# Which side chains does barrier-to-autointegration factor want from a nanobody? A mutation-by-mutation walk

Here are the two sequences first. The target is barrier-to-autointegration factor, a small DNA-binding protein, and the sequence may be only one domain of it: MSSTSQKHRDFVAEPMGEKPVGSLAGIGDVLGRKLEEKGFDKAYVVLGQFLVLRKDEELFREWLKETCGANAKQSRDCSGCLREWCDAFL

The binder is a nanobody of 121 residues, and this is the starting design: QVQLVESGGGLVQAGGSLRLSCAASGRTDGIFIMGWFRQAPGKEREFVAVVFLSSGITDYAHSVKGRFTISRDNAKNTVYLQMNSLKPEDTAVYYCAVFRGKPRVGVYQYWGQGTQVTVSS

Here is the predicted structure of the unmutated complex.
């Protein structure tokens, strides 16, 4: 079972605003830079893709792996972070 | 608010092609995704294709990859869906969608009224 990180708790505690993509759980400096290079510089842009995929976390994790090379843990952390944020604010 | 006007739907024989278009107007600053979804009777609405406006990156549902192509007009907030090799299972109401960034919420979704695509065998 994965545990909730402080990064995750911080992200879901408030509206995301213009926070950088690296604010998402599972997205560190390396993945964040790769996402930024492809125009996914803000967390809300990545949220946009999550919503495009209708919050289907399996599809989202595959997209994330293809787009920036996220591994299984990083992908799960990011998708769970986005799901929980959506549950709280959408 | 964003207004969306879809066009290009209709009746076509299997194997045929259609081109859908969707023009966004109104408050278009901050739109970062444009795309297409569809809903067949008695089914859930499903993702078809999207383009990220800043990067030009696209994504497609598995069921349409290789047959459908999404594109946009650089000078206009207009997105197109070129649908080739159409099959009866592509029959659905096709909805244009745009996603616009908002500082406090993150993302707002706007939907068109839909355009019917019917593919006869």
């Amino acid at each position: 079972m994965s545990s909730t990180s402080q990064k995750h708790r911080d992200f879901v505690a408030e509206p995301m605003g213009e926070k950088p993509v690296g604010s998402l759980a599972g997205i560190g400096d390396v993945l964040g830079r790769k996402l930024e290079e492809k125009g996914f510089d803000k967390a809300y842009v990545v949220l946009g893709q999550f919503l495009v995929l209708r919050k289907d976390e399996e599809l989202f994790r595959e997209w994330l792996k293809e787009t920036c090379g996220a591994n299984a843990k990083q992908s799960r952390d990011c998708s769970g972070c986005l799901r929980e944020w959506c549950d709280a604010f959408l | 608010q964003v207004q969306l006007v879809e066009s290009g739907g209709g009746l076509v024989q299997a194997g045929g092609s259609l081109r859908l278009s969707c023009a966004a107007s109104g408050r278009t600053d901050g739109i970062f995704i444009m795309g297409w979804f569809r809903q067949a009777p008695g089914k859930e609405r499903e993702f078809v294709a999207v383009v990220f406006l800043s990067s030009g990156i696209t994504d497609y549902a598995h069921s349409v990859k290789g047959r459908f192509t999404i594109s946009r007009d650089n000078a206009k907030n207009t997105v197109y869906l070129q649908m080739n090799s159409l099959k009866p299972e592509d029959t659905a109401v096709y909805y244009c969608a745009v996603f616009r960034g908002k500082p406090r919420v993150g993302v707002y979704q706007y939907w068109g009224q839909g355009t019917q695509v019917t593919v006869s065998s």

Numbering is sequential along each chain as shown, so the nanobody numbers don't follow an antibody scheme.

The site is mostly helical. Its helices supply the target's K38, Y44, V45, L47, G48, Q49, L51, V52, L53, W63, W85 and F89, and its loops add P15, M16, G39, F40, D41, R54 and L90. So there is a broad greasy area with a more polar edge around K38 to D41.

In the starting design, the binder's F32 and I33 (CDR1), V50, F52 and I57 (CDR2) and F99 and V107 (CDR3) all lie against this surface, helped by framework residues F37 and F47. D59 hydrogen-bonds to the target's Q49. The backbones of R45 and P103 make hydrogen bonds to R54 and G17 of the target.

Structures and binding effects alike are computed, read from how a structure prediction model judges the interface; nothing here was measured. Each step changes the best design so far, which I'll call the baseline.

## 1. F52S

F52S, when placed in the baseline, is predicted to shift binding to the target unfavorably, and by a large margin. The baseline keeps F52. That phenylalanine sits in CDR2 and covers the target's F40, V45 and Q49. With serine there, the model no longer settles on a dependable placement of the binder. A likely reason is that serine is too small and polar to stand in for an aromatic ring against F40 and V45.

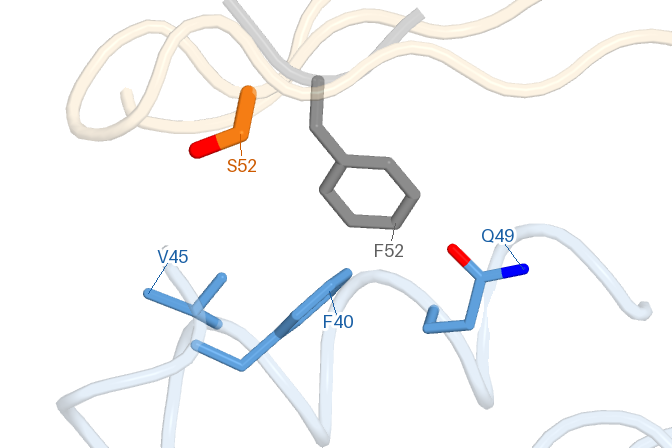
Close-up of F52S with the target's F40, V45 and Q49; the old side chain is gray, the new one orange and the target's residues blue. Only one of the repeated predictions is pictured each time, with dashes for its possible hydrogen bonds; the description keeps to bonds found in a majority of the models.

## 2. F32N + I33Q + P103N

Computed for F32N + I33Q + P103N: much weaker binding to the target. The baseline is unchanged. In CDR1, F32 touches the target's Y44, V45 and G48, while I33 touches G48 and V52. P103, in CDR3, has a backbone-to-backbone hydrogen bond with G17. None of this can be traced reliably in the triple mutant. Two greasy side chains become polar amides against a largely greasy surface, which probably hurts, but the three mutations can't be separated.

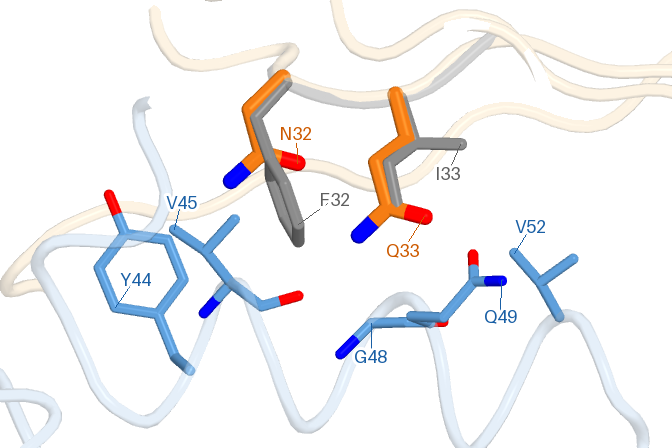
Close-up of F32N and I33Q, with the variant laid onto the earlier design's pose, beside the target's Y44, V45, G48, Q49 and V52.

## 3. F52Y

Entry F52Y: the predicted effect is favorable for binding. The gain is a plain one, and Y52 joins the baseline. The old phenylalanine lay against the target's F40, V45 and Q49. The tyrosine still covers F40 and V45, and it now hydrogen-bonds to Q49. The inference is simple: tyrosine keeps the aromatic ring and adds a hydroxyl, which suits a spot where greasy residues sit beside a polar one.

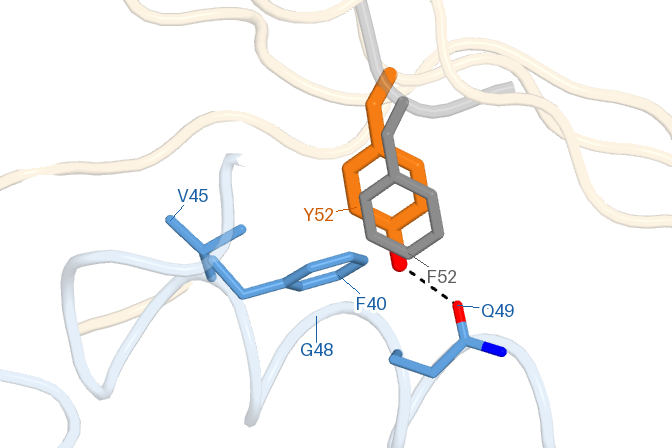
Close-up of F52Y with the target's F40, V45, G48 and Q49.

## 4. I33D

With I33D, the binder is predicted to hold the target far less firmly. The baseline keeps I33. This CDR1 isoleucine rests on the target's G48 and V52, and once it becomes aspartate the modelled complex can't be trusted. Putting a negative charge where a greasy side chain met V52 is the probable problem. Unlike step 2, this is a single mutation, so the predicted loss belongs to position 33 alone.

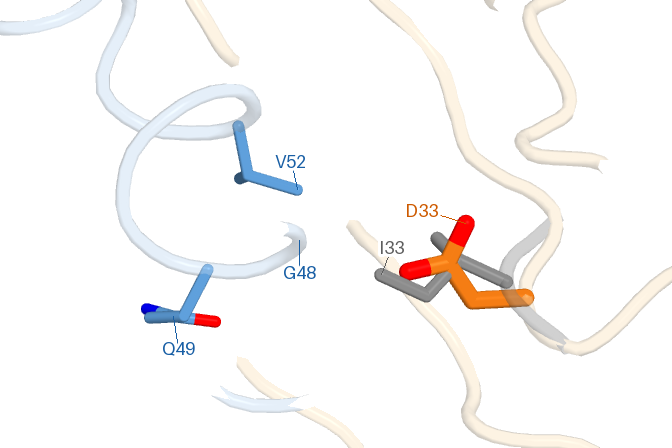
Close-up of I33D, with the variant laid onto the earlier design's pose, beside the target's G48, Q49 and V52.

## 5. F32I + S55G + V107N

F32I + S55G + V107N, when placed in the baseline, is predicted to shift binding unfavorably, again by a lot. Nothing is carried forward. F32 touches the target's Y44, V45 and G48; V107, in CDR3, touches Y44, L47 and L51; S55, in CDR2, only grazes K38 and G39. The model gives no reliable arrangement for the replacements. The polar asparagine facing leucines and the loss of an aromatic ring at 32 are both plausible culprits, and this step can't tell them apart.

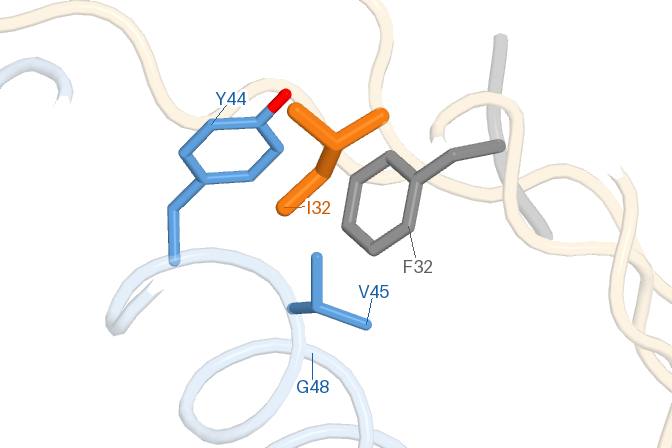
Close-up of F32I with the target's Y44, V45 and G48.

## 6. Y52G

Computed for Y52G: much weaker binding to the target. The baseline keeps Y52, which lies on the target's F40 and V45 and hydrogen-bonds to Q49. Glycine has no side chain to do either job, and the model loses its confidence in where the binder sits. That absence is the likely explanation, and it matches what serine did at the same position.

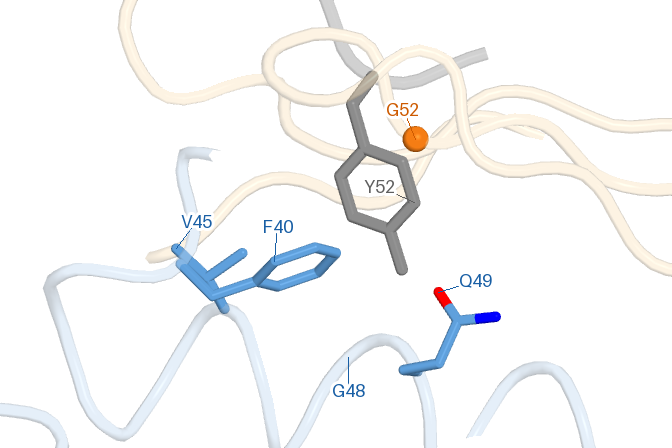
Close-up of Y52G with the target's F40, V45, G48 and Q49.

## 7. F32M + Y52W + I57L

Entry F32M + Y52W + I57L: the predicted effect is strongly unfavorable for binding. The baseline stays put. Before the change, F32 covers the target's Y44, V45 and G48, Y52 covers F40 and V45 with its hydrogen bond to Q49, and I57 touches K38. Afterward there is no trustworthy pose to read contacts from. All three replacements are still largely greasy, so lost greasiness is a poor explanation. The contacts don't say which mutation does the damage.

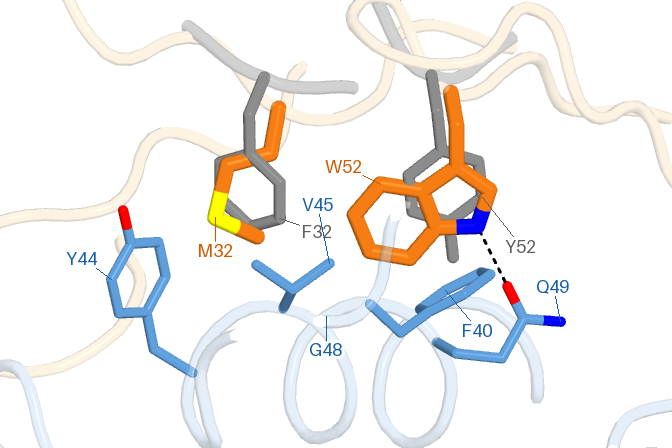
Close-up of Y52W and F32M with the target's F40, Y44, V45, G48 and Q49.

## 8. F99T

With F99T, the binder is predicted to hold the target far less firmly. The baseline keeps F99, a CDR3 residue that reaches the target's G48, L51 and V52. Threonine leaves the model without a settled complex. It is smaller and more polar than phenylalanine, so it probably can't cover the greasy L51 and V52 as well.

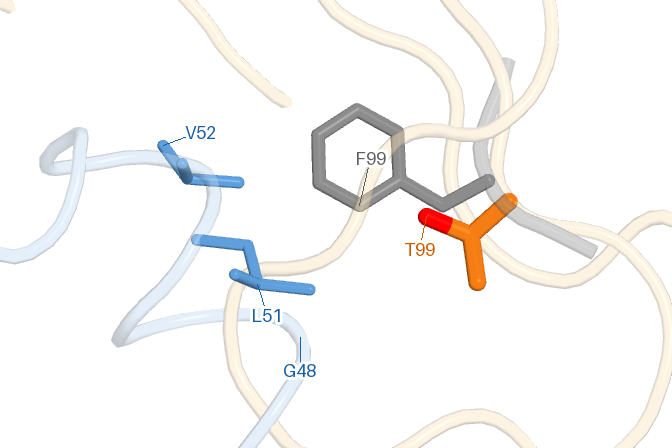
Close-up of F99T, with the variant laid onto the earlier design's pose, beside the target's G48, L51 and V52.

## 9. S55V

S55V, when placed in the baseline, is predicted to shift binding to the target unfavorably, by a large margin. S55 stays. Here the pose can be read, and the result is odd: serine merely brushes the target's K38 and G39, whereas valine makes fuller contact with both. More contact comes with a much worse prediction, and the listed contacts don't explain why.

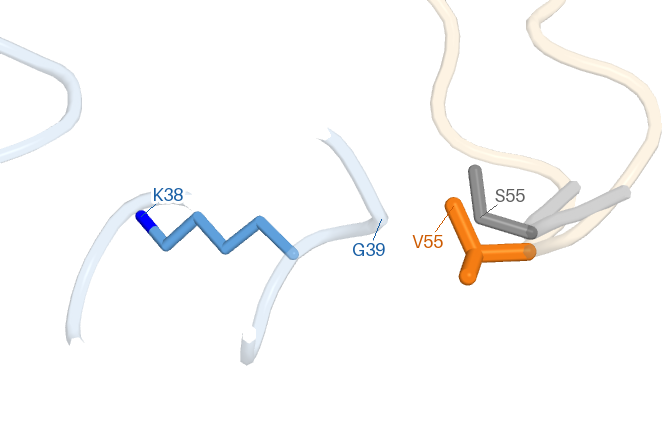
Close-up of S55V with the target's K38 and G39.

## 10. I33L

Computed for I33L: weaker binding to the target, though the drop is smaller than with aspartate at this position. I33 stays. Leucine still touches the target's G48 but no longer V52. Elsewhere, the hydrogen bond from R45's backbone to the target's R54 disappears, while Y52 gains one to the backbone of Q49. Leucine is as greasy as isoleucine, so the difference is presumably one of shape, with the lost V52 contact as the visible sign.

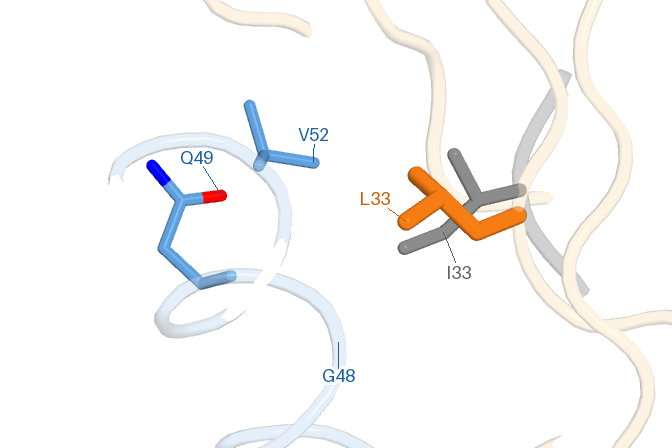
Close-up of I33L with the target's G48, Q49 and V52.

## 11. S55E

Entry S55E: the predicted effect is unfavorable for binding, a plain loss rather than a large one. The baseline again keeps S55. Glutamate lies against the target's G39, where serine had only grazed K38 and G39. One might hope that a negative side chain would pair with K38, but no salt bridge appears in the model. Beyond that, the contacts don't account for the loss.

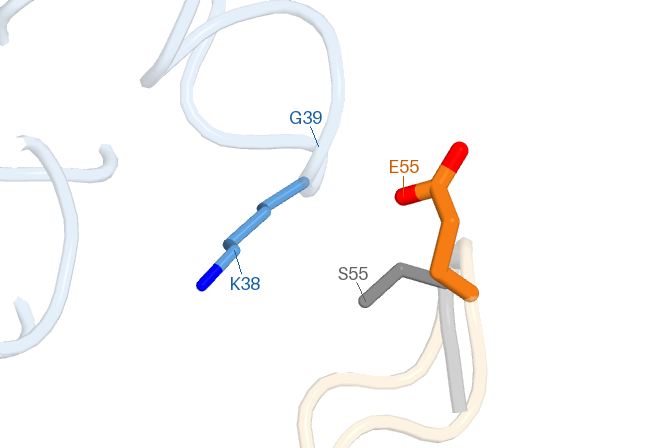
Close-up of S55E with the target's K38 and G39.

## 12. I57T

With I57T, the binder is predicted to hold the target more firmly. The gain is plain, and T57 joins Y52 in the baseline. The CDR2 isoleucine had touched only the target's K38. Threonine hydrogen-bonds to K38's backbone and rests on F40. Y52 also gains a hydrogen bond to the backbone of Q49, while V107 lets go of Y44. Threonine probably suits this edge because it is small and carries a hydroxyl that can use the exposed backbone.

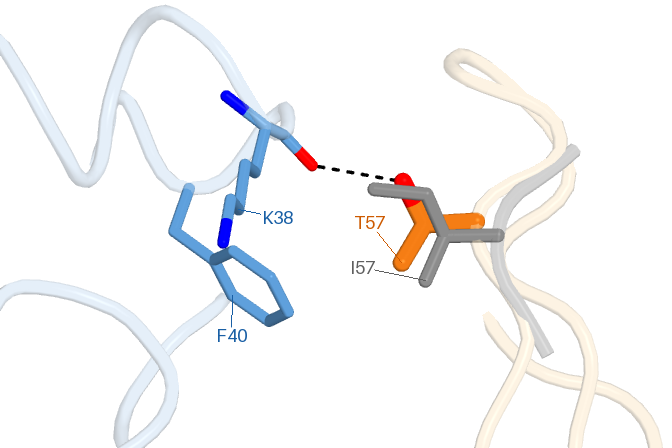
Close-up of I57T with the target's K38 and F40.

## 13. F99P

F99P, when placed in the baseline, is predicted to shift binding unfavorably, and the shift is large. F99 remains, touching the target's L51 and V52. With proline the model finds no placement it can stand behind. Like threonine in step 8, proline lacks the large aromatic ring, which is the likeliest common reason. Proline also stiffens the backbone, so the loop itself may suffer.

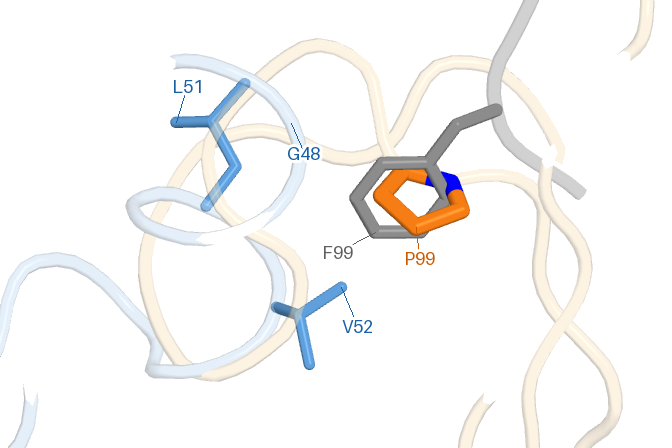
Close-up of F99P, with the variant laid onto the earlier design's pose, beside the target's G48, L51 and V52.

## 14. S55V + T57I + V105A

Computed for S55V + T57I + V105A: much weaker binding to the target. The baseline is unchanged. V55 touches the target's G39, and I57 goes back to touching K38, giving up T57's hydrogen bond to K38's backbone and its contact with F40. A105 grazes W85 and L90 just as V105 did. Y52 loses its hydrogen bond to Q49's backbone, P103 leaves G17, and F99 picks up G48. The lost hydrogen bonds fit the result, but the mutations came together, so the blame is shared.

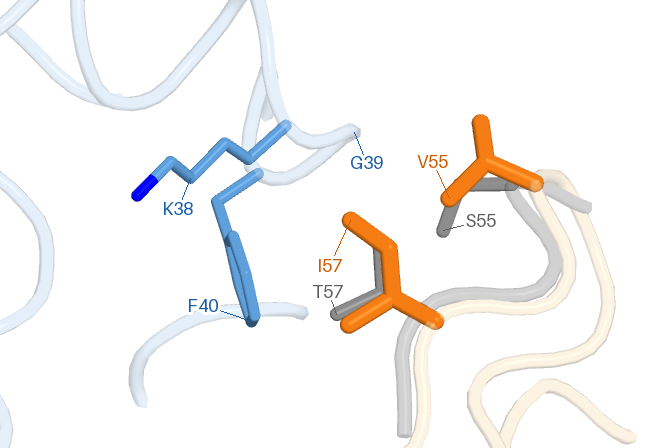
Close-up of T57I and S55V with the target's K38, G39 and F40.

## 15. S54K + S55G + G101P

Entry S54K + S55G + G101P: the predicted effect is favorable for binding, a plain gain. All three enter the baseline. S54 had no steady partner; K54 lies on the target's G39 and forms a salt bridge with D41. G55 just grazes K38. P101, in CDR3, now touches Y44, where glycine touched nothing steadily. The binder's E44 also gains a salt bridge with the target's R54. F99 swaps L51 for G48, and P103 loses G17 and E18. Opposite charges meeting at D41 are a sensible partial reason, but the three mutations are not separated.

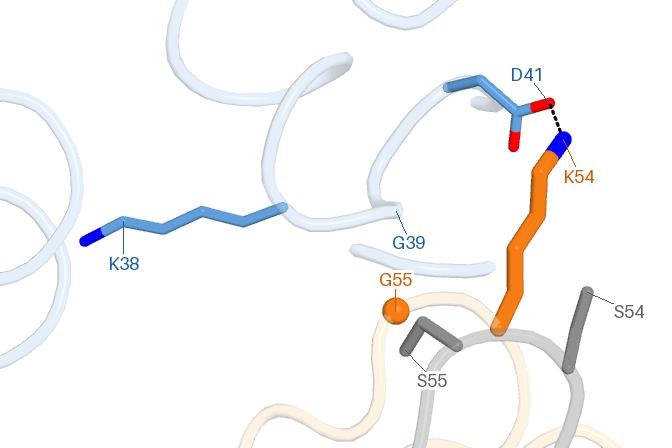
Close-up of S54K and S55G with the target's K38, G39 and D41.

## 16. Y52L

With Y52L, the binder is predicted to hold the target far less firmly. Y52 stays. It touches the target's F40, V45 and Q49 and hydrogen-bonds to both the side chain and the backbone of Q49. Leucine leaves no dependable pose. It is greasy but has neither ring nor hydroxyl, which suggests that greasiness alone isn't enough here.

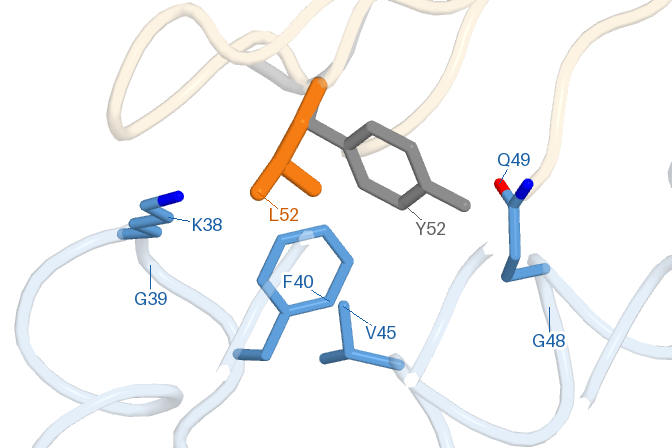
Close-up of Y52L, with the variant laid onto the earlier design's pose, beside the target's K38, G39, F40, V45, G48 and Q49.

## 17. F32I + V105F + G106V

F32I + V105F + G106V, when placed in the baseline, is predicted to shift binding unfavorably by a large margin. None of it is kept. I32 holds on to the target's Y44 but loses V45 and G48. F105 has no lasting contact, where V105 had grazed P15, M16, W85, F89 and L90. V106 does gain L47 and W85, and F99 trades G48 for L51. The smaller, non-aromatic side chain at 32 may contribute, but the step doesn't isolate it.

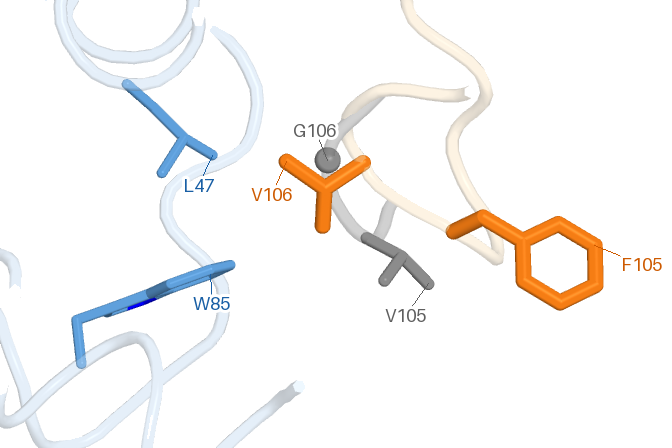
Close-up of V105F and G106V, with the old binder laid onto the new pose, beside the target's L47 and W85.

## 18. F32Y + V50I + V105W

Computed for F32Y + V50I + V105W: much weaker binding to the target. The baseline stands. The whole binder shifts in the model. Y32 only skims the target's Q49, I50 loses V52, W105 just brushes Y44, V45 and G48, and R45's backbone hydrogen bond to R54 is gone. With the pose moved and three mutations made at once, the contacts can't name a single cause.

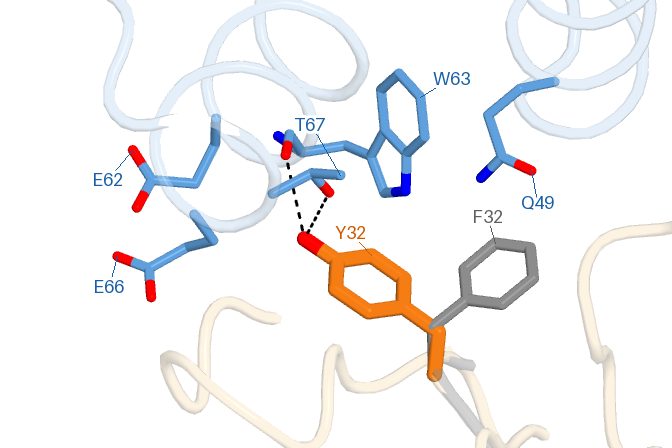
Close-up of F32Y, with the old binder laid onto the new pose, beside the target's Q49, E62, W63, E66 and T67.

## The final design

The best design is therefore the baseline from step 15, carrying F52Y, S54K, S55G, I57T and G101P. It is predicted to bind far better than the start, and its modelled interface is a confident one. Whether it binds in reality is unknown. Its sequence: QVQLVESGGGLVQAGGSLRLSCAASGRTDGIFIMGWFRQAPGKEREFVAVVYLKGGTTDYAHSVKGRFTISRDNAKNTVYLQMNSLKPEDTAVYYCAVFRPKPRVGVYQYWGQGTQVTVSS

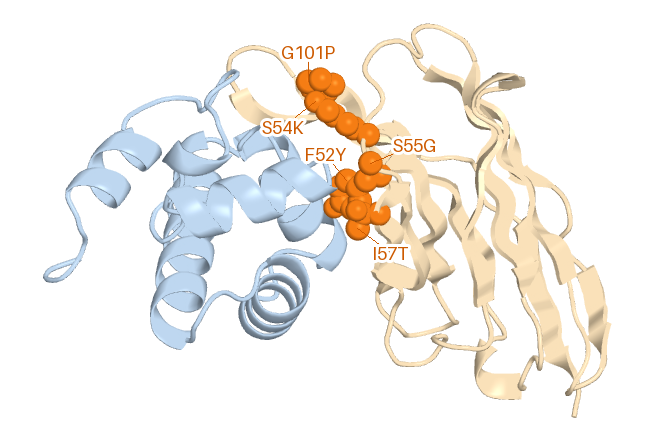
The whole final complex, with the target pale blue, the binder pale orange and the side chains that differ from the start shown as orange spheres.

## What this target wants from a binder

The clearest lesson is at position 52. The predictions favor tyrosine, an aromatic ring for the target's F40 and V45 with a hydroxyl for Q49. Phenylalanine is second best, while serine, glycine and leucine each fail alone. Tryptophan was tried only in company, so its own effect is open.

Positions 33 and 99 carry the greasy middle. The predictions favor isoleucine at 33, over leucine and far over aspartate, and phenylalanine at 99, over threonine or proline. Phenylalanine at 32 also looks worth keeping: every design that replaced it fared much worse, though always with other mutations alongside.

At the polar edge, the predictions favor a small hydroxyl side chain at 57, where threonine beats isoleucine. Lysine at 54, facing D41, looks promising, but it arrived together with G55 and P101, so its share is unknown. At 55, valine and glutamate each do worse than serine, so bulk there looks risky; glycine appears in one favorable and one unfavorable combination.

What to avoid, on these predictions, is polar or charged side chains against G48 and V52, loss of the aromatic rings at 52 and 99, and the assumption that more contact means better binding. S55V touches more of the target and is still predicted to be much worse.